# Antibody Fv edits against a Microvirga DUF465 domain-containing protein

Target, a DUF465 domain-containing protein from Microvirga: MSTHVDYQPVQSASGPRRIYSPDLLPHMQSLLAEIADLDCALEKDLQATKNSSYSEAHKSELIQELKRRHRERHTPIAMELAALEKKVAQELQL

Starting Fv, numbered sequentially along each chain: VH: DVQLVESGGGLVQPGGSRKLSCAASGFTFSNYFMHWVRQAPEKGLEWVAYIASRGSYKYYADTVKGRFTISRDNPKNTLFLQMTSLRSEDTAMYYCAREGLSLAVKAFYLDVWGAGTTVTVSS VL: DIQLTQSPASLAVSLGQRVTISCRASESLSTAFGDSLQWYQQKPGQPPKLLIYAASNLHSGVPARFSGSGSGTDFSLNIHPVEEDDIAMYFCQQSMSSLHTFGGGTKLEIK

Backbone model:
Amino acid sequence: MSTHVDYQPVQSASGPRRIYSPDLLPHMQSLLAEIADLDCALEKDLQATKNSSYSEAHKSELIQELKRRHRERHTPIAMELAALEKKVAQELQL
Amino acid sequence: DVQLVESGGGLVQPGGSRKLSCAASGFTFSNYFMHWVRQAPEKGLEWVAYIASRGSYKYYADTVKGRFTISRDNPKNTLFLQMTSLRSEDTAMYYCAREGLSLAVKAFYLDVWGAGTTVTVSS
Amino acid sequence: DIQLTQSPASLAVSLGQRVTISCRASESLSTAFGDSLQWYQQKPGQPPKLLIYAASNLHSGVPARFSGSGSGTDFSLNIHPVEEDDIAMYFCQQSMSSLHTFGGGTKLEIK
């Protein structure tokens, strides 16, 4: 006969929906995955640019524009992630 | 509207000099590499020179190196080609062209062209 | 210095037919990103106009009857169906190195 031990979180009076907001962790994981994908894509493009036969002027321009596009895409994701982290911290301090 | 307008062409004697201008409008000129491309009568296109967006790099075809100087005045949205020691084979329509960039395929291309200005080198 | 050889030098076709223009490079135009070859159209009395960049990418506003293909040293511009508006010179161009070059051009006429 096997002994089964259930570990269940204690449900607070305000309900578990804030601690267990079912979309929060998957959303944060999705944002982290997007950041990782952007970083990987940038590094691949930078390396390929540096190794290309393009002129030094064209390499410099392409590197600058790739980094600019990365910042433009990365910043809003990082800001959304920071807001979600703050929201979790606020809910845990209730 | 995006527009490039060349000027300064005309008749010049062999060994002479001429300065071409290209006035840009409808876009942020200082963000773009700029080119000169020429076409002799009844002939194909020949790339002449290009200049980086800030003027820090300049590249020339071997056929004009040492005789032509590309430059730009970004506050005035103007590209220049200073030609010296002109020869009969320099007779052509001279086009000003803007270089576009695709970050998706990391490619450079000439996406905007002026109507050209004609230089005729004749004694 | 990279030489581009276009063929044929000229051709005449009937409306609605398919046209294939060839461009051969003296060296590979392949990069880690793709192939650094462009196609331009020049109608009589007009400046050149960009059609295709990076071998196969259609520039904005260019009709879908234009297409580009090829890689390495061998490239093609395809026009199908040919229309009256397509009477022009066609040039390939490489941007692989700091010293750009154009092909010799192909003249397209309608019979």
């Amino acid at each position: 006969m096997s002994t089964h031990v259930d570990y269940q979180p204690v449900q607070s009076a305000s309900g578990p929906r804030r601690i267990y907001s079912p979309d929060l962790l998957p959303h944060m994981q999705s944002l982290l995955a997007e950041i990782a994908d952007l970083d990987c894509a940038l590094e691949k493009d930078l390396q390929a640019t540096k190794n290309s036969s393009y002129s030094e002027a064209h390499k410099s321009e392409l590197i600058q524009e790739l980094k600019r596009r990365h910042r433009e895409r990365h910043t809003p994701i990082a800001m959304e992630l920071a807001a979600l982290e703050k929201k979790v911290a606020q809910e845990l301090q209730l | 509207d995006v527009q490039l307008v060349e000027s300064g062409g005309g008749l010049v004697q062999p060994g002479g000099s001429r300065k071409l201008s290209c006035a840009a409008s409808g876009f942020t000129f200082s963000n773009y590499f700029m080119h000169w491309v020429r076409q002799a009568p009844e002939k194909g296109l020949e790339w002449v020179a290009y200049i980086a967006s800030r003027g820090s790099y300049k590249y020339y075809a071997d056929t004009v190196k040492g005789r032509f100087t590309i430059s730009r005045d970004n506050p005035k949205n103007t590209l220049f080609l200073q030609m010296t020691s002109l020869r009969s084979e320099d007779t052509a329509m001279y086009y000003c062209a803007r270089e576009g960039l695709s970050l998706a395929v990391k490619a450079f291309y000439l996406d905007v062209w002026g109507a050209g200005t004609t230089v005729t080198v004749s004694s | 210095d990279i030489q581009l050889t276009q063929s044929p030098a000229s051709l005449a076709v009937s409306l609605g037919q398919r046209v294939t223009i060839s461009c051969r490079a003296s060296e590979s135009l392949s990069t880690a990103f793709g192939d650094s070859l462009q196609w331009y159209q020049q109608k009589p009395g007009q400046p050149p106009k960009l059609l295709i960049y990076a071998a196969s990418n259609l520039h904005s506003g260019v009709p879908a009857r234009f297409s580009g293909s090829g890689s390495g040293t061998d490239f093609s511009l395809n026009i199908h169906p040919v229309e009256e508006d397509d009477i022009a010179m066609y040039f390939c161009q490489q941007s692989m190195s700091s010293l750009h070059t154009f092909g010799g051009g192909t003249k397209l006429e309608i019979k």

Every structure and binding outcome here is computed rather than measured.

(1) Predicted affinity class for heavy-chain R54G and G55S with light-chain M96L: essentially unaltered. Neither CDR-H2 position holds a steady contact with the target, before or after. In CDR-L3, leucine rests against target loop residues S53 and Y54, which methionine only grazes, but light-chain S36 loses its hydrogen bond to target Y54. These changes may offset each other. The starting design remains the reference.

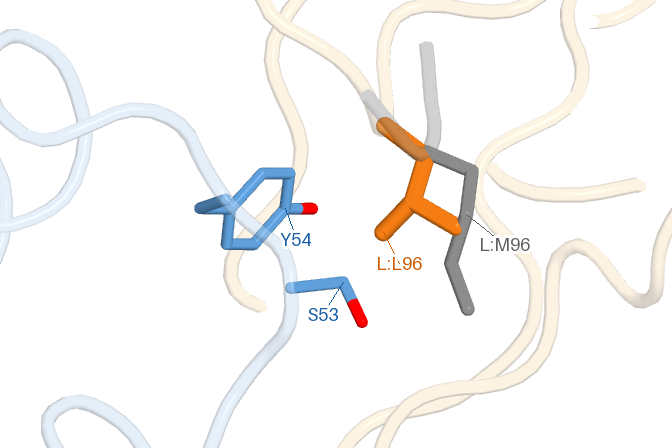
Light-chain M96L beside target S53 and Y54, with the old side chain gray, the new one orange and target residues blue. Only one of the repeated predictions is pictured each time, with dashes for its possible hydrogen bonds; a bond that most other predictions lack is treated as absent in the text.

(2) Light-chain S95L, computed against the reference, is positive for binding. This CDR-L3 serine only brushes target Y54, whereas leucine packs against target H58. Heavy-chain Y50 also gains a hydrogen bond to that histidine, while light-chain S36 loses its bond to target Y54. The larger nonpolar side chain probably helps by filling space beside the histidine ring. This mutant becomes the reference.

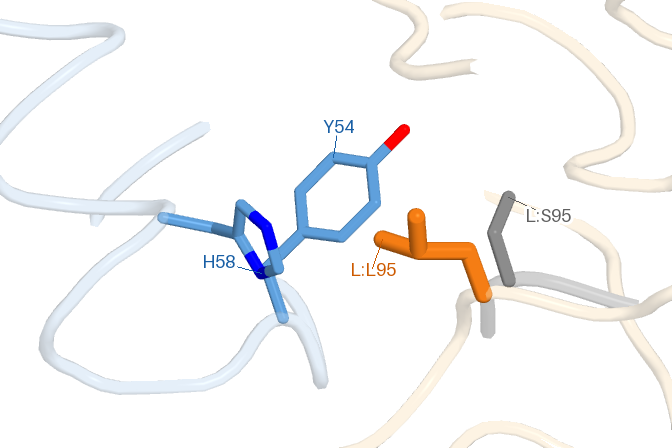
Light-chain S95L with target Y54 and H58.

(3) The light-chain M96L mutant is classified as affinity-neutral in the prediction. Methionine's backbone hydrogen bond to target S53 gives way to leucine packing against target S53 and Y54. Heavy-chain Y50 loses its bond to target H58, and heavy-chain Y59 its contact with target S55. The exchange appears even, and the edit is not kept.

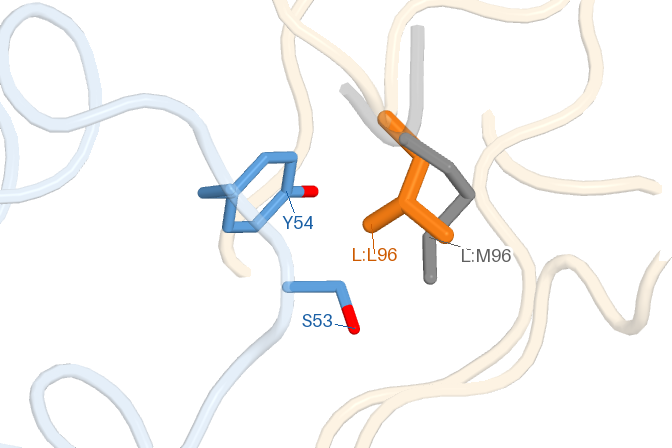
Light-chain M96L with target S53 and Y54.

(4) For the heavy-chain A104D mutant, the predicted verdict is an equivalent binder. Alanine in CDR-H3 scarcely reaches target R69, while aspartate forms a salt bridge with it. The cost of taking water away from both charges may cancel their attraction. The reference stands.

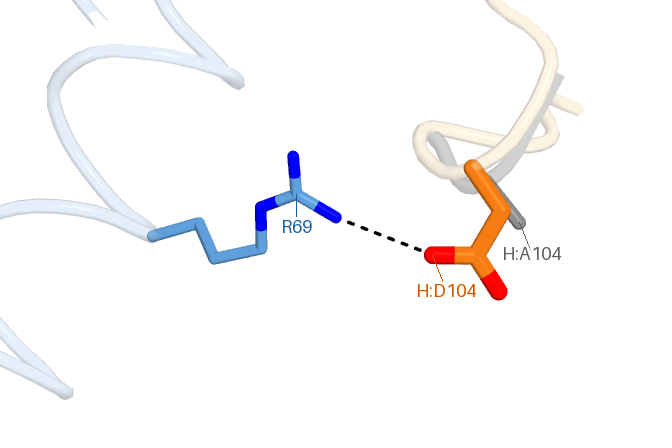
Heavy-chain A104D with target R69.

(5) According to the structural model, heavy-chain Y59I with light-chain F33W and S98I greatly decreases binding. In CDR-H2, isoleucine loses the tyrosine's packing against target S55 and A57. In CDR-L1, tryptophan still lies against target A48 and T49, but hydrogen-bonds to target D45 instead of packing there. Light-chain I98 makes fuller contact with target S55 than serine does. Heavy-chain Y50 also loses its bond to target H58, and heavy-chain Y57 its contact with target E56. Disturbed aromatic packing is a plausible cause, though no single edit can be blamed. None is kept.

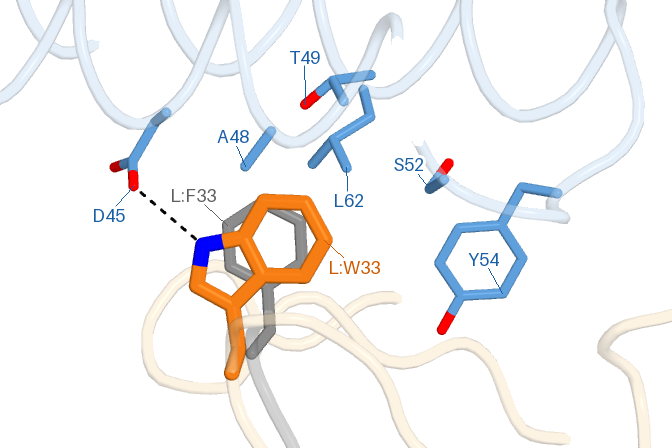
Light-chain F33W with target D45, A48, T49, S52, Y54 and L62.

(6) Predicted affinity class for heavy-chain F108R: severely compromised. This CDR-H3 phenylalanine sits against the rings of target Y54 and H58. The mutant cannot be placed reliably on the target, so its contacts are unknown. A flexible, charged side chain is probably a poor substitute for a flat nonpolar ring here. The reference is retained.

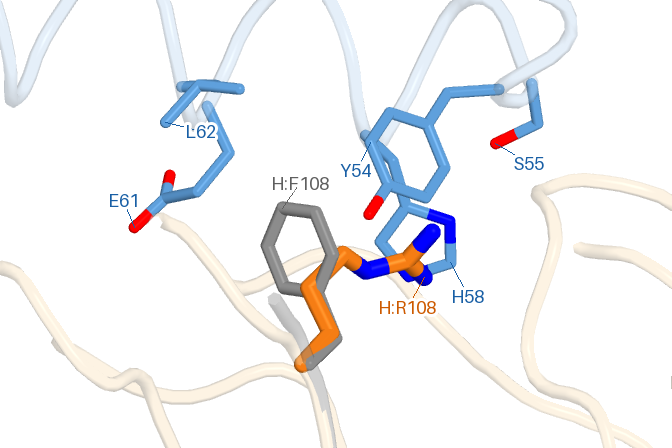
Heavy-chain F108R laid onto the reference pose, with target Y54, S55, H58, E61 and L62.

(7) Heavy-chain Y59Q and L103V with light-chain F33Y, computed against the reference, are strongly negative for binding. Glutamine loses the tyrosine's contacts with target S55 and A57, while valine in CDR-H3 keeps leucine's partners, target E65, L66 and R69. Light-chain Y33 hydrogen-bonds to target D45, but its packing shrinks from target D45, A48 and T49 to A48 alone. Heavy-chain Y50 and Y57 lose the same contacts as in mutant 5, and heavy-chain K106 is no longer near the like charge of target R69. Lost ring packing may outweigh the polar gains, but the edits cannot be separated. All are dropped.

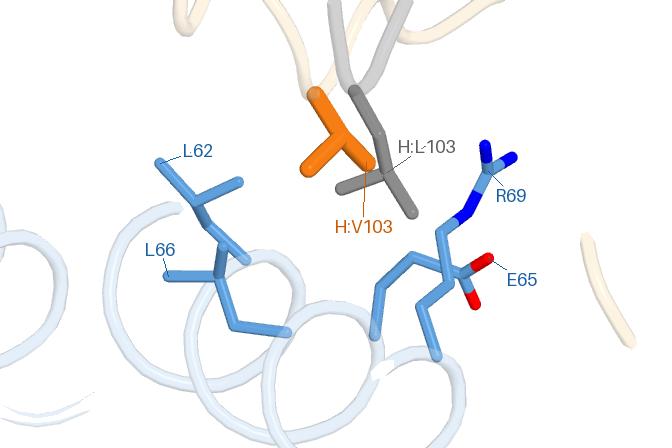
Heavy-chain L103V with target L62, E65, L66 and R69.

(8) The heavy-chain Y57T mutant is predicted to be affinity-neutral. This CDR-H2 tyrosine covers target E56 and A57 at the start of a helix, and threonine reaches only A57. The contact with the glutamate seems to contribute little. The reference stays.

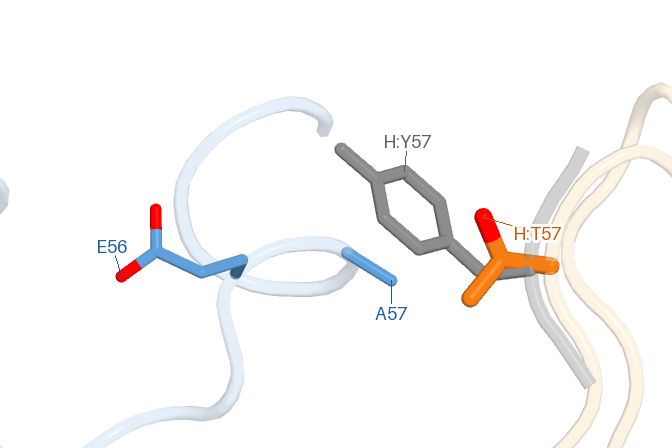
Heavy-chain Y57T with target E56 and A57.

(9) For heavy-chain Y57N, the computed verdict is an equivalent binder. Asparagine likewise keeps the contact with target A57 and gives up target E56, suggesting that a small polar side chain serves as well as the ring. The edit is not carried forward.

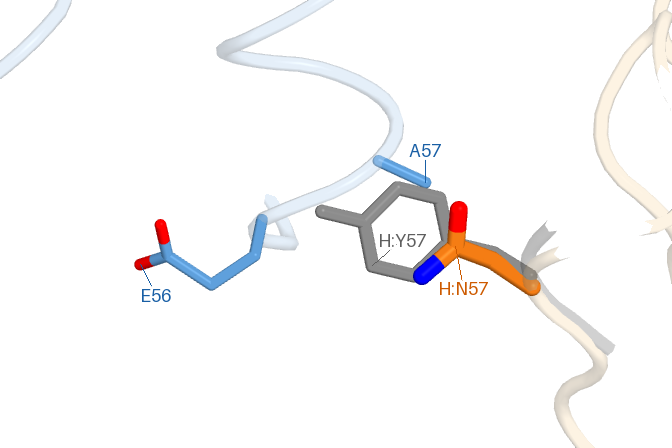
Heavy-chain Y57N with target E56 and A57.

(10) According to the model, light-chain S97V decreases binding. Serine and valine both only skim target S53 and S55, so the local contacts do not explain the result. Elsewhere, packing is lost between heavy-chain Y57 and target E56, heavy-chain Y59 and target S55, and light-chain F33 and target D45. The branched side chain may shift CDR-L3 and the seating of the Fv. The reference keeps serine.

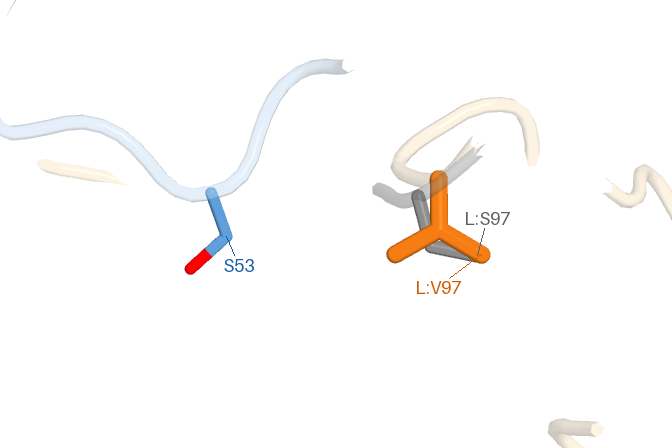
Light-chain S97V with target S53.

(11) Predicted affinity class for heavy-chain Y50H and Y57L with light-chain F33H: heavily compromised. Heavy-chain Y50 in CDR-H2 hydrogen-bonds to target S55 and H58 and packs against the latter, which its shorter replacement hardly reaches. Heavy-chain L57 keeps target A57 but not E56. Light-chain H33 keeps target A48, trades packing for a hydrogen bond at target T49 and loses target D45. Heavy-chain Y59 also leaves target S55. Since heavy-chain position 57 tolerates other residues, the histidines are likelier causes, although neither is tested alone. The reference is unchanged.

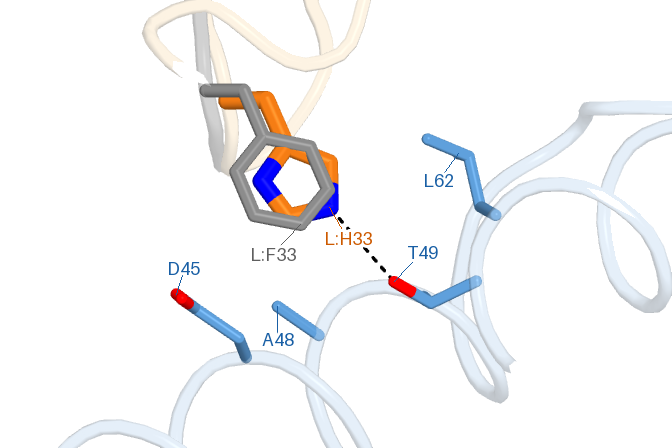
Light-chain F33H with target D45, A48, T49 and L62.

(12) Heavy-chain Y57S, computed against the reference, is flat for binding. Serine loses the tyrosine's contact with target E56 and only grazes target A57, so even close packing on that alanine seems dispensable from this position. The edit is not kept.

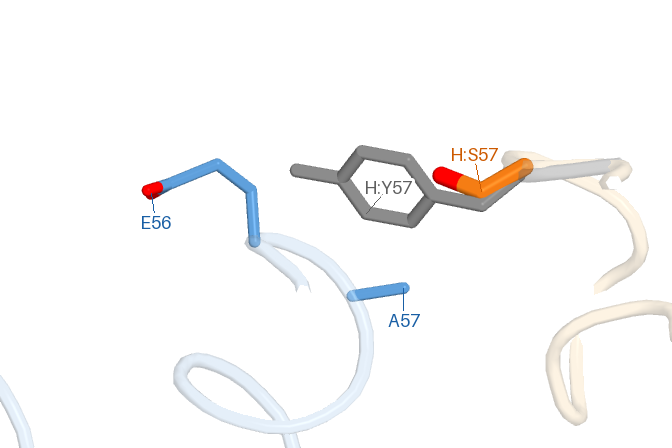
Heavy-chain Y57S with target E56 and A57.

(13) The light-chain M96H mutant has a predicted classification of affinity-neutral. Methionine bonds to target S53 through the backbone, while histidine both hydrogen-bonds to it and packs against it. Engaging the same serine differently appears to add little, and the reference stands.

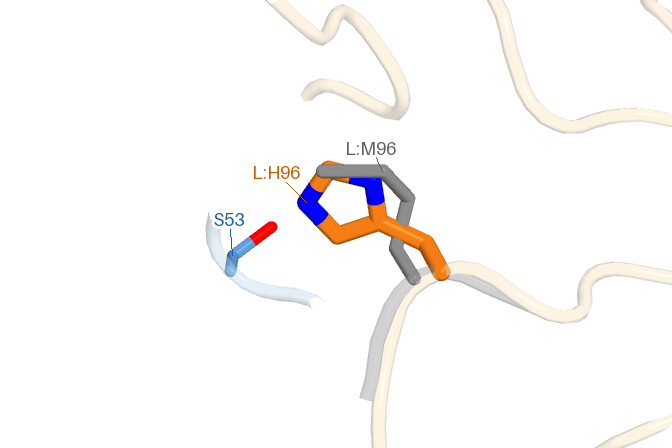
Light-chain M96H with target S53.

(14) For heavy-chain S53K with light-chain M96L and S98D, the predicted verdict is an improved binder. In CDR-H2, serine scarcely meets target E61, whereas lysine packs against it, forms salt bridges with target E61 and E65 and hydrogen-bonds to target Q64. A long, positive side chain suits this acidic helix face. Light-chain L96 packs against target S53 and Y54, and its backbone now bonds to the backbone of target S55, replacing methionine's bond to target S53. Light-chain D98 turns a glancing contact with target S55 into a hydrogen bond.

Further contacts form between heavy-chain F108 and target E61, light-chain S30 and target S53, and light-chain T31 and target Y54. Heavy-chain Y50 loses its hydrogen bonds, and heavy-chain Y57 leaves target E56. Light-chain M96L is neutral alone, which points to the charged residues or the combination without singling out an edit. All three enter the new reference.

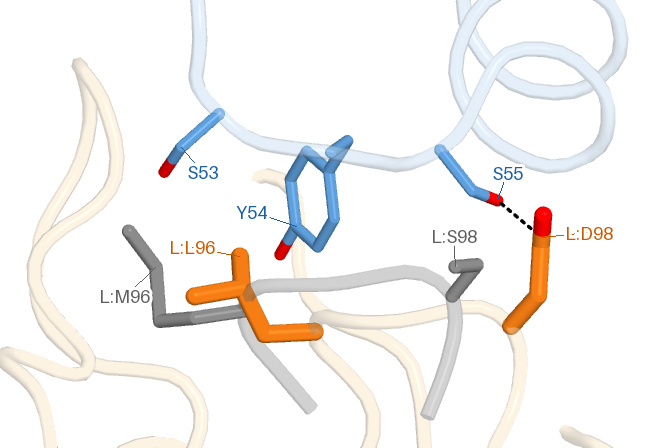
Light-chain M96L and S98D with target S53, Y54 and S55.

(15) According to the model, light-chain S30Y leaves binding essentially unaffected. Either residue at this CDR-L1 position makes a backbone hydrogen bond to target S53, which may explain why the side chain matters little. Heavy-chain Y57 regains target E56, while light-chain A32 loses its packing against target A48. The reference stays.

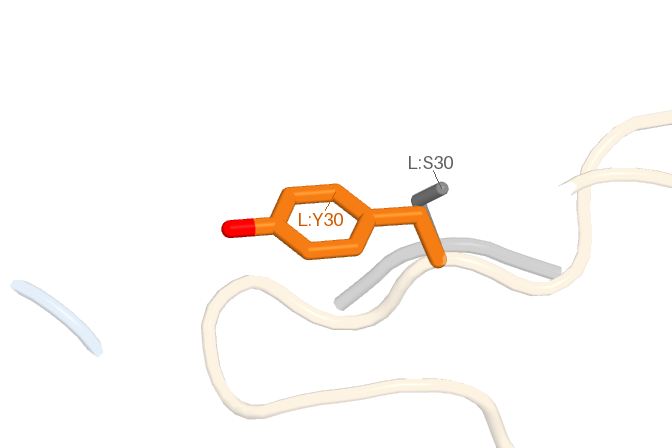
Light-chain S30Y, with no target residue near enough to draw.

(16) Predicted affinity class for heavy-chain G55S: about unaltered. Neither glycine nor serine at this CDR-H2 position steadily contacts the target. Heavy-chain Y57 regains target E56, again with no evident benefit. The edit is not kept.

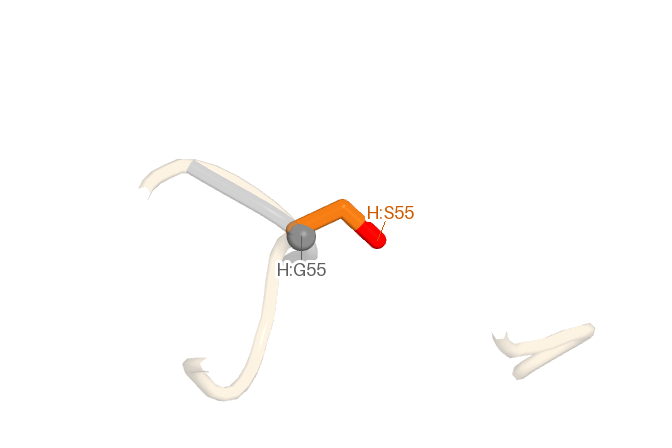
Heavy-chain G55S, with no target residue near enough to draw.

The best design is mutant 14, which carries heavy-chain S53K and light-chain S95L, M96L and S98D. It is predicted to bind better than the start, with moderate confidence in its modelled interface.

Final sequence: VH: DVQLVESGGGLVQPGGSRKLSCAASGFTFSNYFMHWVRQAPEKGLEWVAYIAKRGSYKYYADTVKGRFTISRDNPKNTLFLQMTSLRSEDTAMYYCAREGLSLAVKAFYLDVWGAGTTVTVSS VL: DIQLTQSPASLAVSLGQRVTISCRASESLSTAFGDSLQWYQQKPGQPPKLLIYAASNLHSGVPARFSGSGSGTDFSLNIHPVEEDDIAMYFCQQLLSDLHTFGGGTKLEIK

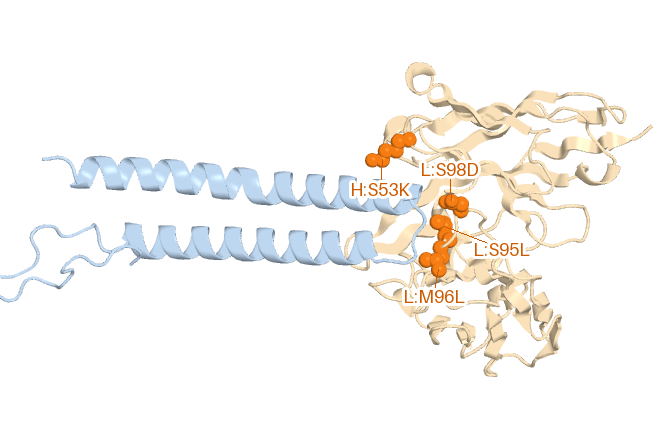
The final complex, with the target pale blue, the binder pale orange and side chains that differ from the start as orange spheres.

The predictions favor a binder that surrounds target Y54 and H58 with aromatic and nonpolar side chains, notably heavy-chain F108 and light-chain L95. They also favor, as a set, a long positive residue at heavy-chain 53 facing target E61 and E65, leucine at light-chain 96 and a hydrogen-bond acceptor at light-chain 98 beside target S55. Heavy-chain F33, L101 and L103 pack along the helix, heavy-chain E99 bonds to target H58, and heavy-chain K106 pairs with target D45, though none is tested alone.

The predictions disfavor arginine at heavy-chain 108 and valine at light-chain 97. Keeping light-chain F33 and heavy-chain Y50 and Y59 looks prudent, but that evidence comes only from combined edits, and Y59 is not among the final contacts. Heavy-chain 54, 55, 57 and 104 and light-chain 30 tolerate the replacements tried, and an added salt bridge or hydrogen bond does not by itself ensure better predicted binding.